Q: How does a small helical binder cover a surface that mixes greasy methionines and prolines with charged arginines and exposed loop backbone? The target is a CoA-binding domain protein from Synergistota, possibly one domain of the full protein.

Target sequence: MNMEEIIESYVCRPCKVAVIGASQKQDRPVFGVMEYLKGQNFDLYPVNPSIAGEEVLGFLCYSSLSEVPENVDVVCLFVSPRHQEPILEEIRKLPYKPVVWMQPGAENDEAERKLTEEGYTVVKGACIMMTHQVYCAGD

Starting minibinder: QKITKKEFKEIFPLAKKAQATIDELRRIKREGKATPATEKEFKETLAAFVEMMNLLIPYEAEHLN

A: It has to bury nonpolar surface while finding partners for the polar groups it covers. Every structure and outcome here is a computed prediction, not a laboratory measurement.

Q: What does Glu60Tyr do, in the binder's second helix?

A: It is computed to be strongly unfavorable. In the starting design, Glu60 lies against the target's Arg28, Pro29 and Val30, forming a salt bridge with Arg28 and a hydrogen bond to the Val30 backbone. With a bulky, neutral tyrosine there, the binder has no reliable placement.

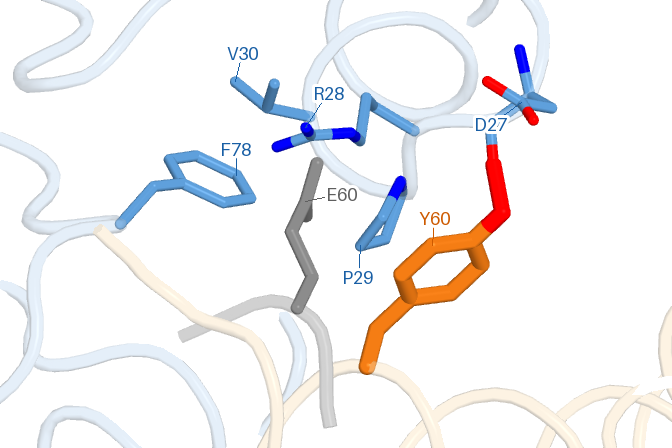
Glu60Tyr beside target Arg28, Pro29 and Val30, with the old side chain gray, the new one orange and target residues blue. Dashes in these pictures mark polar contacts in a single prediction; only those that persist from model to model count as bonds in the text.

Q: What about Glu60Asp, together with Arg26Gln in the first helix?

A: Against the start, the pair is computed to be very unfavorable. Aspartate keeps the salt bridge but loses target Val30, probably because it is too short. Binder position 26 also gives up its hydrogen bonds to target Gln133, so neither substitution can take the blame alone.

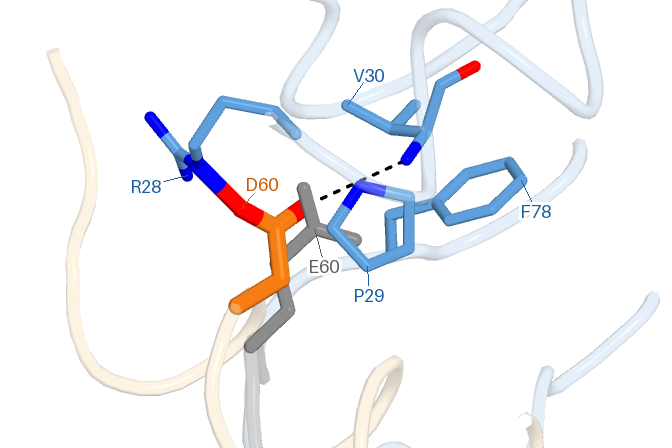
Glu60Asp with target Arg28, Pro29, Val30 and Phe78.

Q: And Glu60Gln on its own?

A: This is computed to be far less favorable than the start, and no dependable complex emerges. Glutamine has glutamate's reach without its charge, which suggests that the negative charge facing target Arg28 matters.

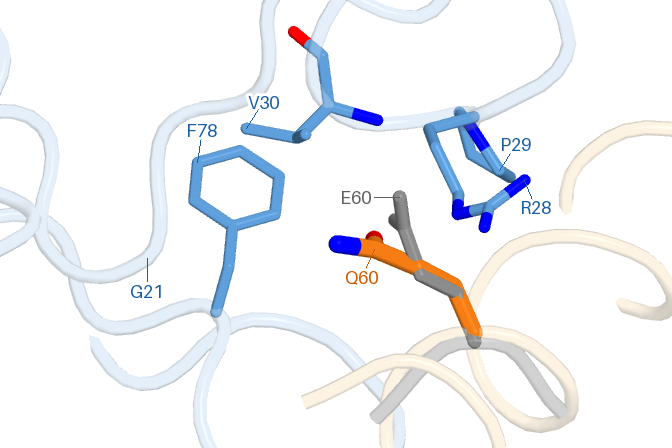
Glu60Gln near target Gly21, Arg28 and Val30.

Q: How does Ala61Trp fare, one position along?

A: The design is computed to be highly unfavorable, so the start remains the best design so far. Ala61 rests against target Gly105, whereas the tryptophan design finds no convincing position. The large ring probably cannot fit so close to that loop.

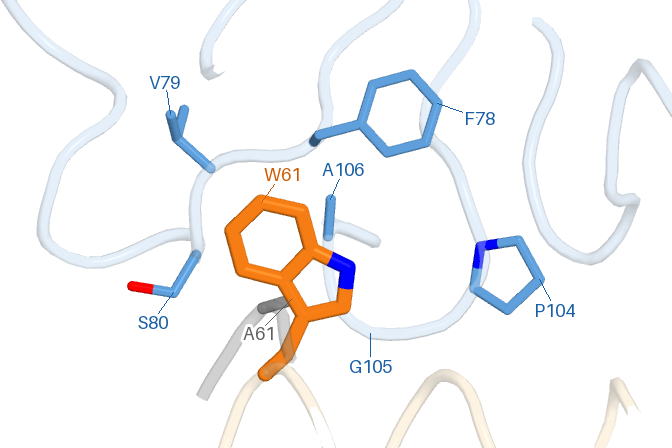
Ala61Trp among target Phe78, Val79, Ser80 and Gly105.

Q: What happens with Phe12Val in the first helix?

A: It is computed to be favorable and is carried forward. Phenylalanine touches target Asp27, Arg28 and Pro29, while valine reaches only Asp27. However, binder Met53 and Leu56 now meet target Pro29, and binder Lys16 hydrogen-bonds to the backbone of target Gln26. Removing the ring may let the helices settle differently.

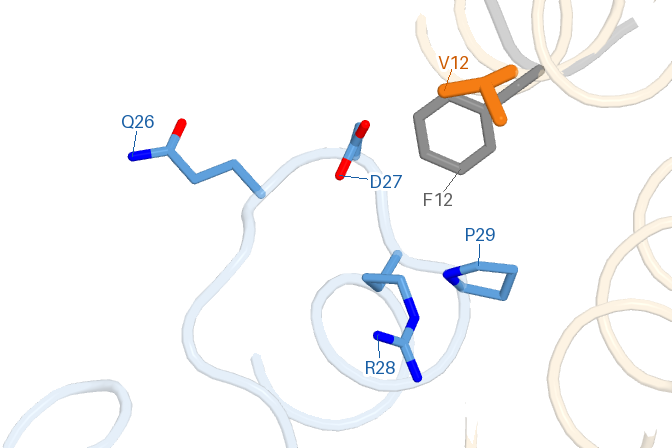
Phe12Val beside target Gln26, Asp27, Arg28 and Pro29.

Q: With Val12 in place, what does Glu60Met do?

A: It is computed to be strongly unfavorable. Methionine touches target Pro29 but cannot replace the salt bridge or the backbone hydrogen bond. The binder shifts, and new salt bridges from its Lys5 and Lys16 to target Asp27 and Glu35 apparently do not compensate.

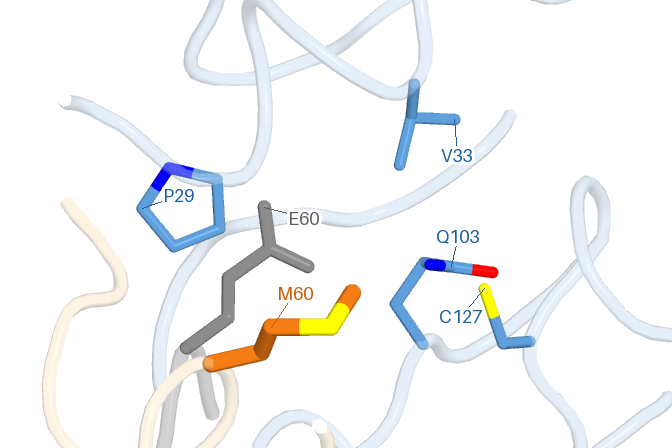
Glu60Met near target Pro29, Val33 and Cys127, with the old binder laid onto the new pose.

Q: And Glu60Lys?

A: Lysine is computed to be very unfavorable too, leaving the binder's position uncertain. It puts a positive charge where glutamate pairs with target Arg28, so repulsion plausibly adds to the loss of the acid.

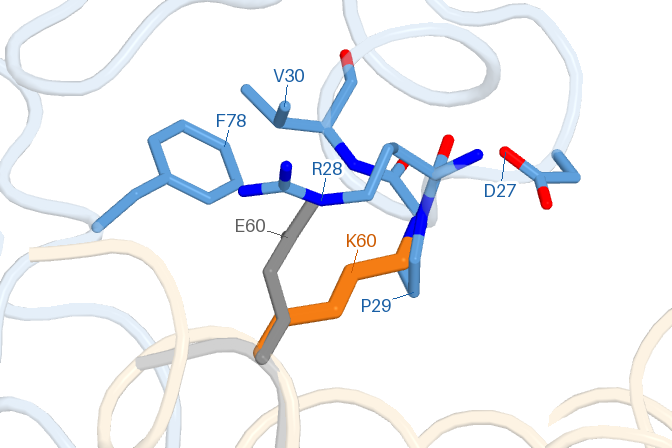
Glu60Lys laid onto the earlier design's pose, near target Arg28, Pro29 and Val30.

Q: What comes of Asn54Ala in the second helix?

A: By a wide margin, it is computed to be unfavorable. Asn54 only grazes target Pro104, and alanine makes no lasting contact. Hydrogen bonds disappear elsewhere, including those from binder Arg26 to target Gln133 and binder Asn65 to target Arg28, but the local contacts do not explain so large an effect.

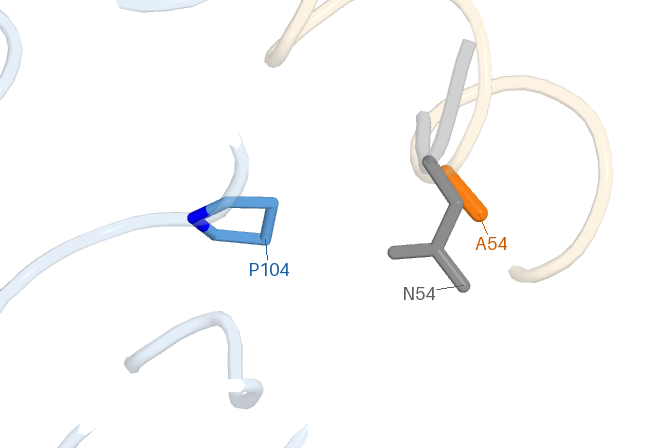
Asn54Ala beside target Pro104.

Q: How about Phe49Trp, earlier in that helix?

A: The substitution is computed to be highly unfavorable. Tryptophan keeps phenylalanine's contacts with target Met129 and Met130 and adds Gln133. Meanwhile, binder Arg26 stops packing against Gln133, and binder Ala61 loses a backbone hydrogen bond with target Ser80. The larger ring may disturb the fit elsewhere.

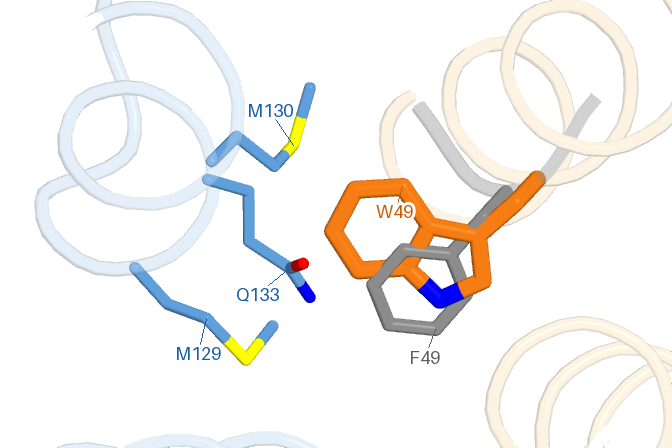
Phe49Trp against target Met129, Met130 and Gln133.

Q: What does Pro58Ala do, also in the second helix?

A: It is computed to be favorable, and joins Val12 in the best design so far. Alanine keeps proline's contact with target Pro104 but not Gly105. Binder Asn54 now rests on Pro104 and binder Ile57 on target Phe78, although some first-helix contacts go. Proline lacks the amide hydrogen that helices use for hydrogen bonding, so alanine may let this helix sit better.

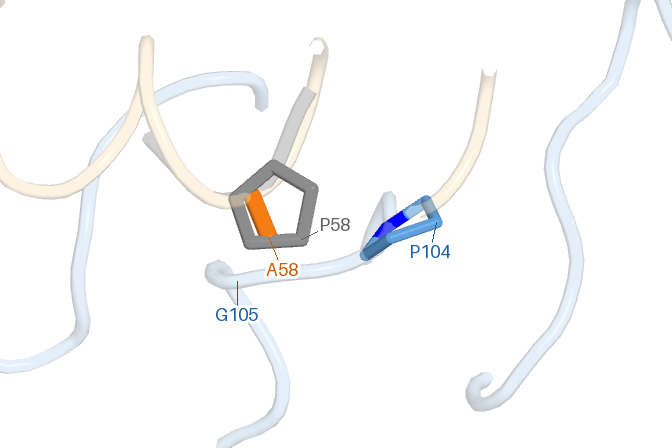
Pro58Ala beside target Pro104 and Gly105.

Q: What about Ile22Val in the first helix, combined with Ala61Val?

A: Together they are computed to be favorable, and both are kept. Binder position 22 only brushes target Gln133 either way. Ala61 touches target Val79 and Gly105, and valine extends that packing to Phe78, Ser80 and Ala106, though without the backbone hydrogen bond to Ser80. Filling this hollow is a plausible reason, but no design separates the two substitutions.

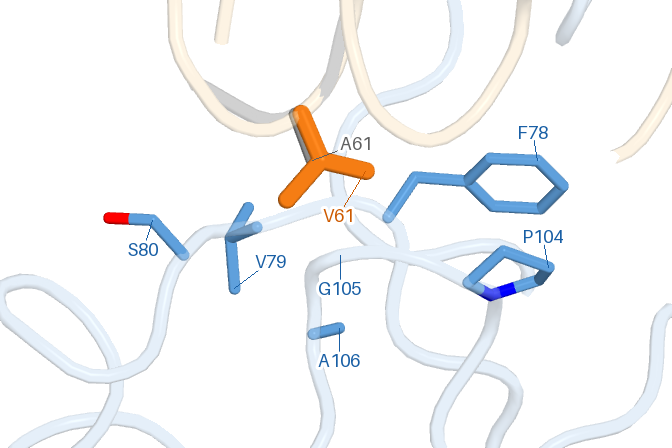
Ala61Val among target Phe78, Val79, Ser80, Gly105 and Ala106.

Q: How does Glu62Ser fare, near the end of the second helix?

A: It is computed to be about neutral and is not kept. Serine loses the salt bridge with target Arg82 but retains the backbone hydrogen bond to it. This charge pair seems dispensable, though new contacts from binder Asn65 to target Val79 and His83 may offset its loss.

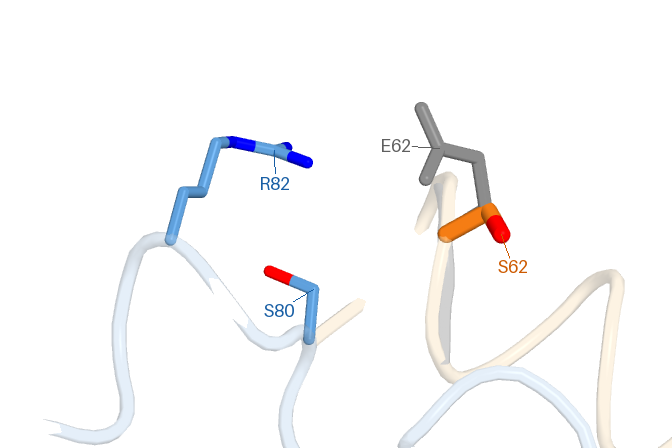
Glu62Ser with target Ser80 and Arg82.

Q: And nearby Leu64Val?

A: Little changes in the computed outcome, so leucine stays. Valine still leans on target Arg28 but loses the backbone hydrogen bond to it, while binder Asn65 again gains contacts. A smaller nonpolar side chain appears adequate here.

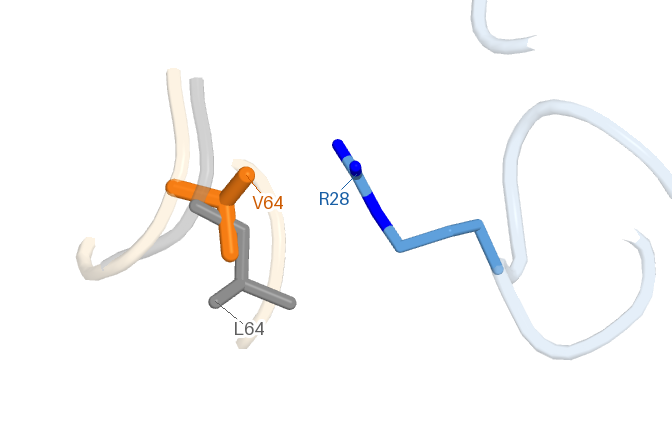
Leu64Val beside target Arg28.

Q: What happens with Ile57Tyr in the same helix?

A: That design is computed to be strongly unfavorable. Ile57 nestles among target Phe78, Pro104 and Cys127, and with tyrosine no trustworthy arrangement appears. This largely nonpolar pocket probably cannot take a long ring tipped with a hydroxyl.

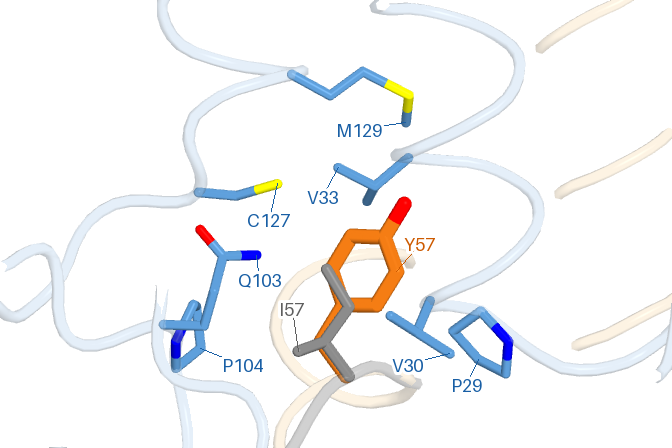
Ile57Tyr near target Val30, Val33, Pro104 and Cys127.

Q: What does Phe49Met do?

A: It is computed to make little difference, and phenylalanine stays. Methionine keeps target Met130 but loses Met129 and Gln133, which binder Met53 and Gln19 pick up, respectively. Other residues seem able to cover for a slimmer side chain.

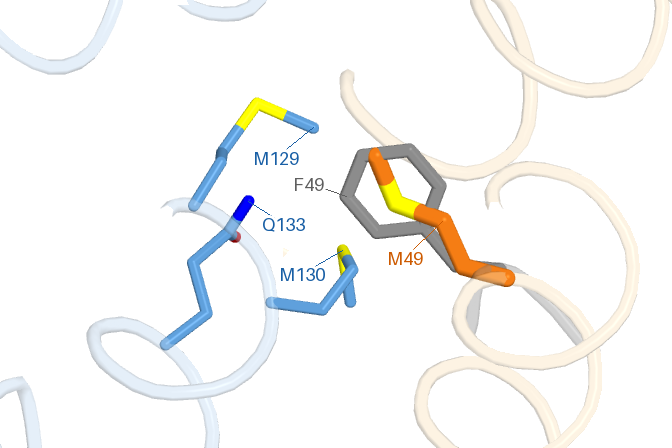
Phe49Met with target Met129, Met130 and Gln133.

Q: How about Ile57Val?

A: The computed outcome is roughly level, so isoleucine is retained. Valine, one carbon smaller, loses target Cys127 but still meets Phe78 and Pro104. The pocket appears to tolerate a little empty space far better than extra bulk.

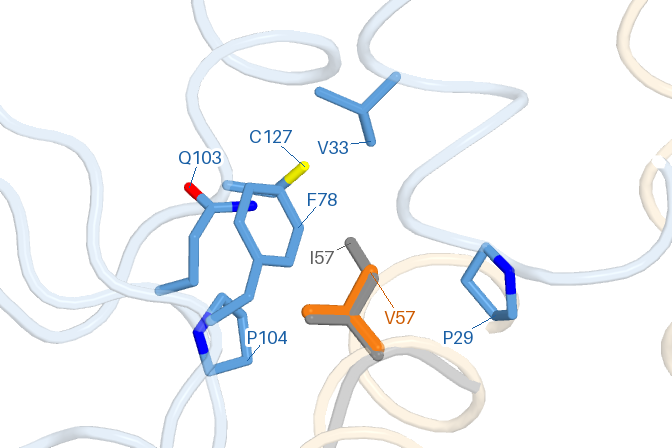
Ile57Val among target Phe78, Pro104 and Cys127.

Q: And Val61Phe with Leu64Ile?

A: The combination is computed to be very unfavorable. Val61 fills the hollow between target loops and Leu64 lies against target Arg28, but the new design has no reliable placement. Crowding at position 61 would agree with the tryptophan result, although Leu64Ile may contribute.

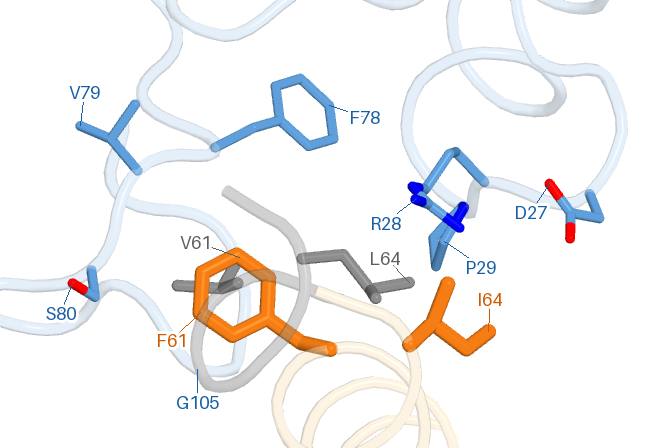
Val61Phe and Leu64Ile near target Arg28, Phe78, Val79 and Gly105.

Q: Which design is best overall?

A: The one carrying Phe12Val, Ile22Val, Pro58Ala and Ala61Val. It is computed to be far more favorable than the start, and its interface is predicted with confidence.

Its sequence is: QKITKKEFKEIVPLAKKAQATVDELRRIKREGKATPATEKEFKETLAAFVEMMNLLIAYEVEHLN

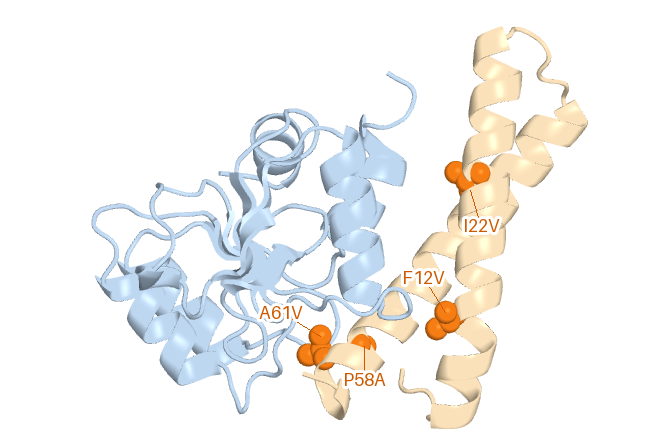
The final complex, with the target pale blue, the binder pale orange and side chains that differ from the start as orange spheres.

Q: So what does this target want from a binder?

A: The predictions favor an interface carried mainly by the second helix. The clearest preference is for glutamate at binder position 60, which has both the charge to pair with target Arg28 and the reach to meet the Val30 backbone.

Around it, they favor compact nonpolar side chains on the binder: isoleucine or valine at 57, alanine over proline at 58, and valine at 61, seen only alongside Val22. Phenylalanine or methionine at 49 suits the target's methionine patch, and Asn54 is worth keeping, for unclear reasons. On the first helix, valine is preferred to phenylalanine at 12, and Arg26 supplies hydrogen bonds to target Gln133. Binder positions 62 and 64 tolerate serine and valine, respectively.

The predictions argue against shortening Glu60 or removing or reversing its charge, against tryptophan at 49, and against aromatic rings at 57 or 61.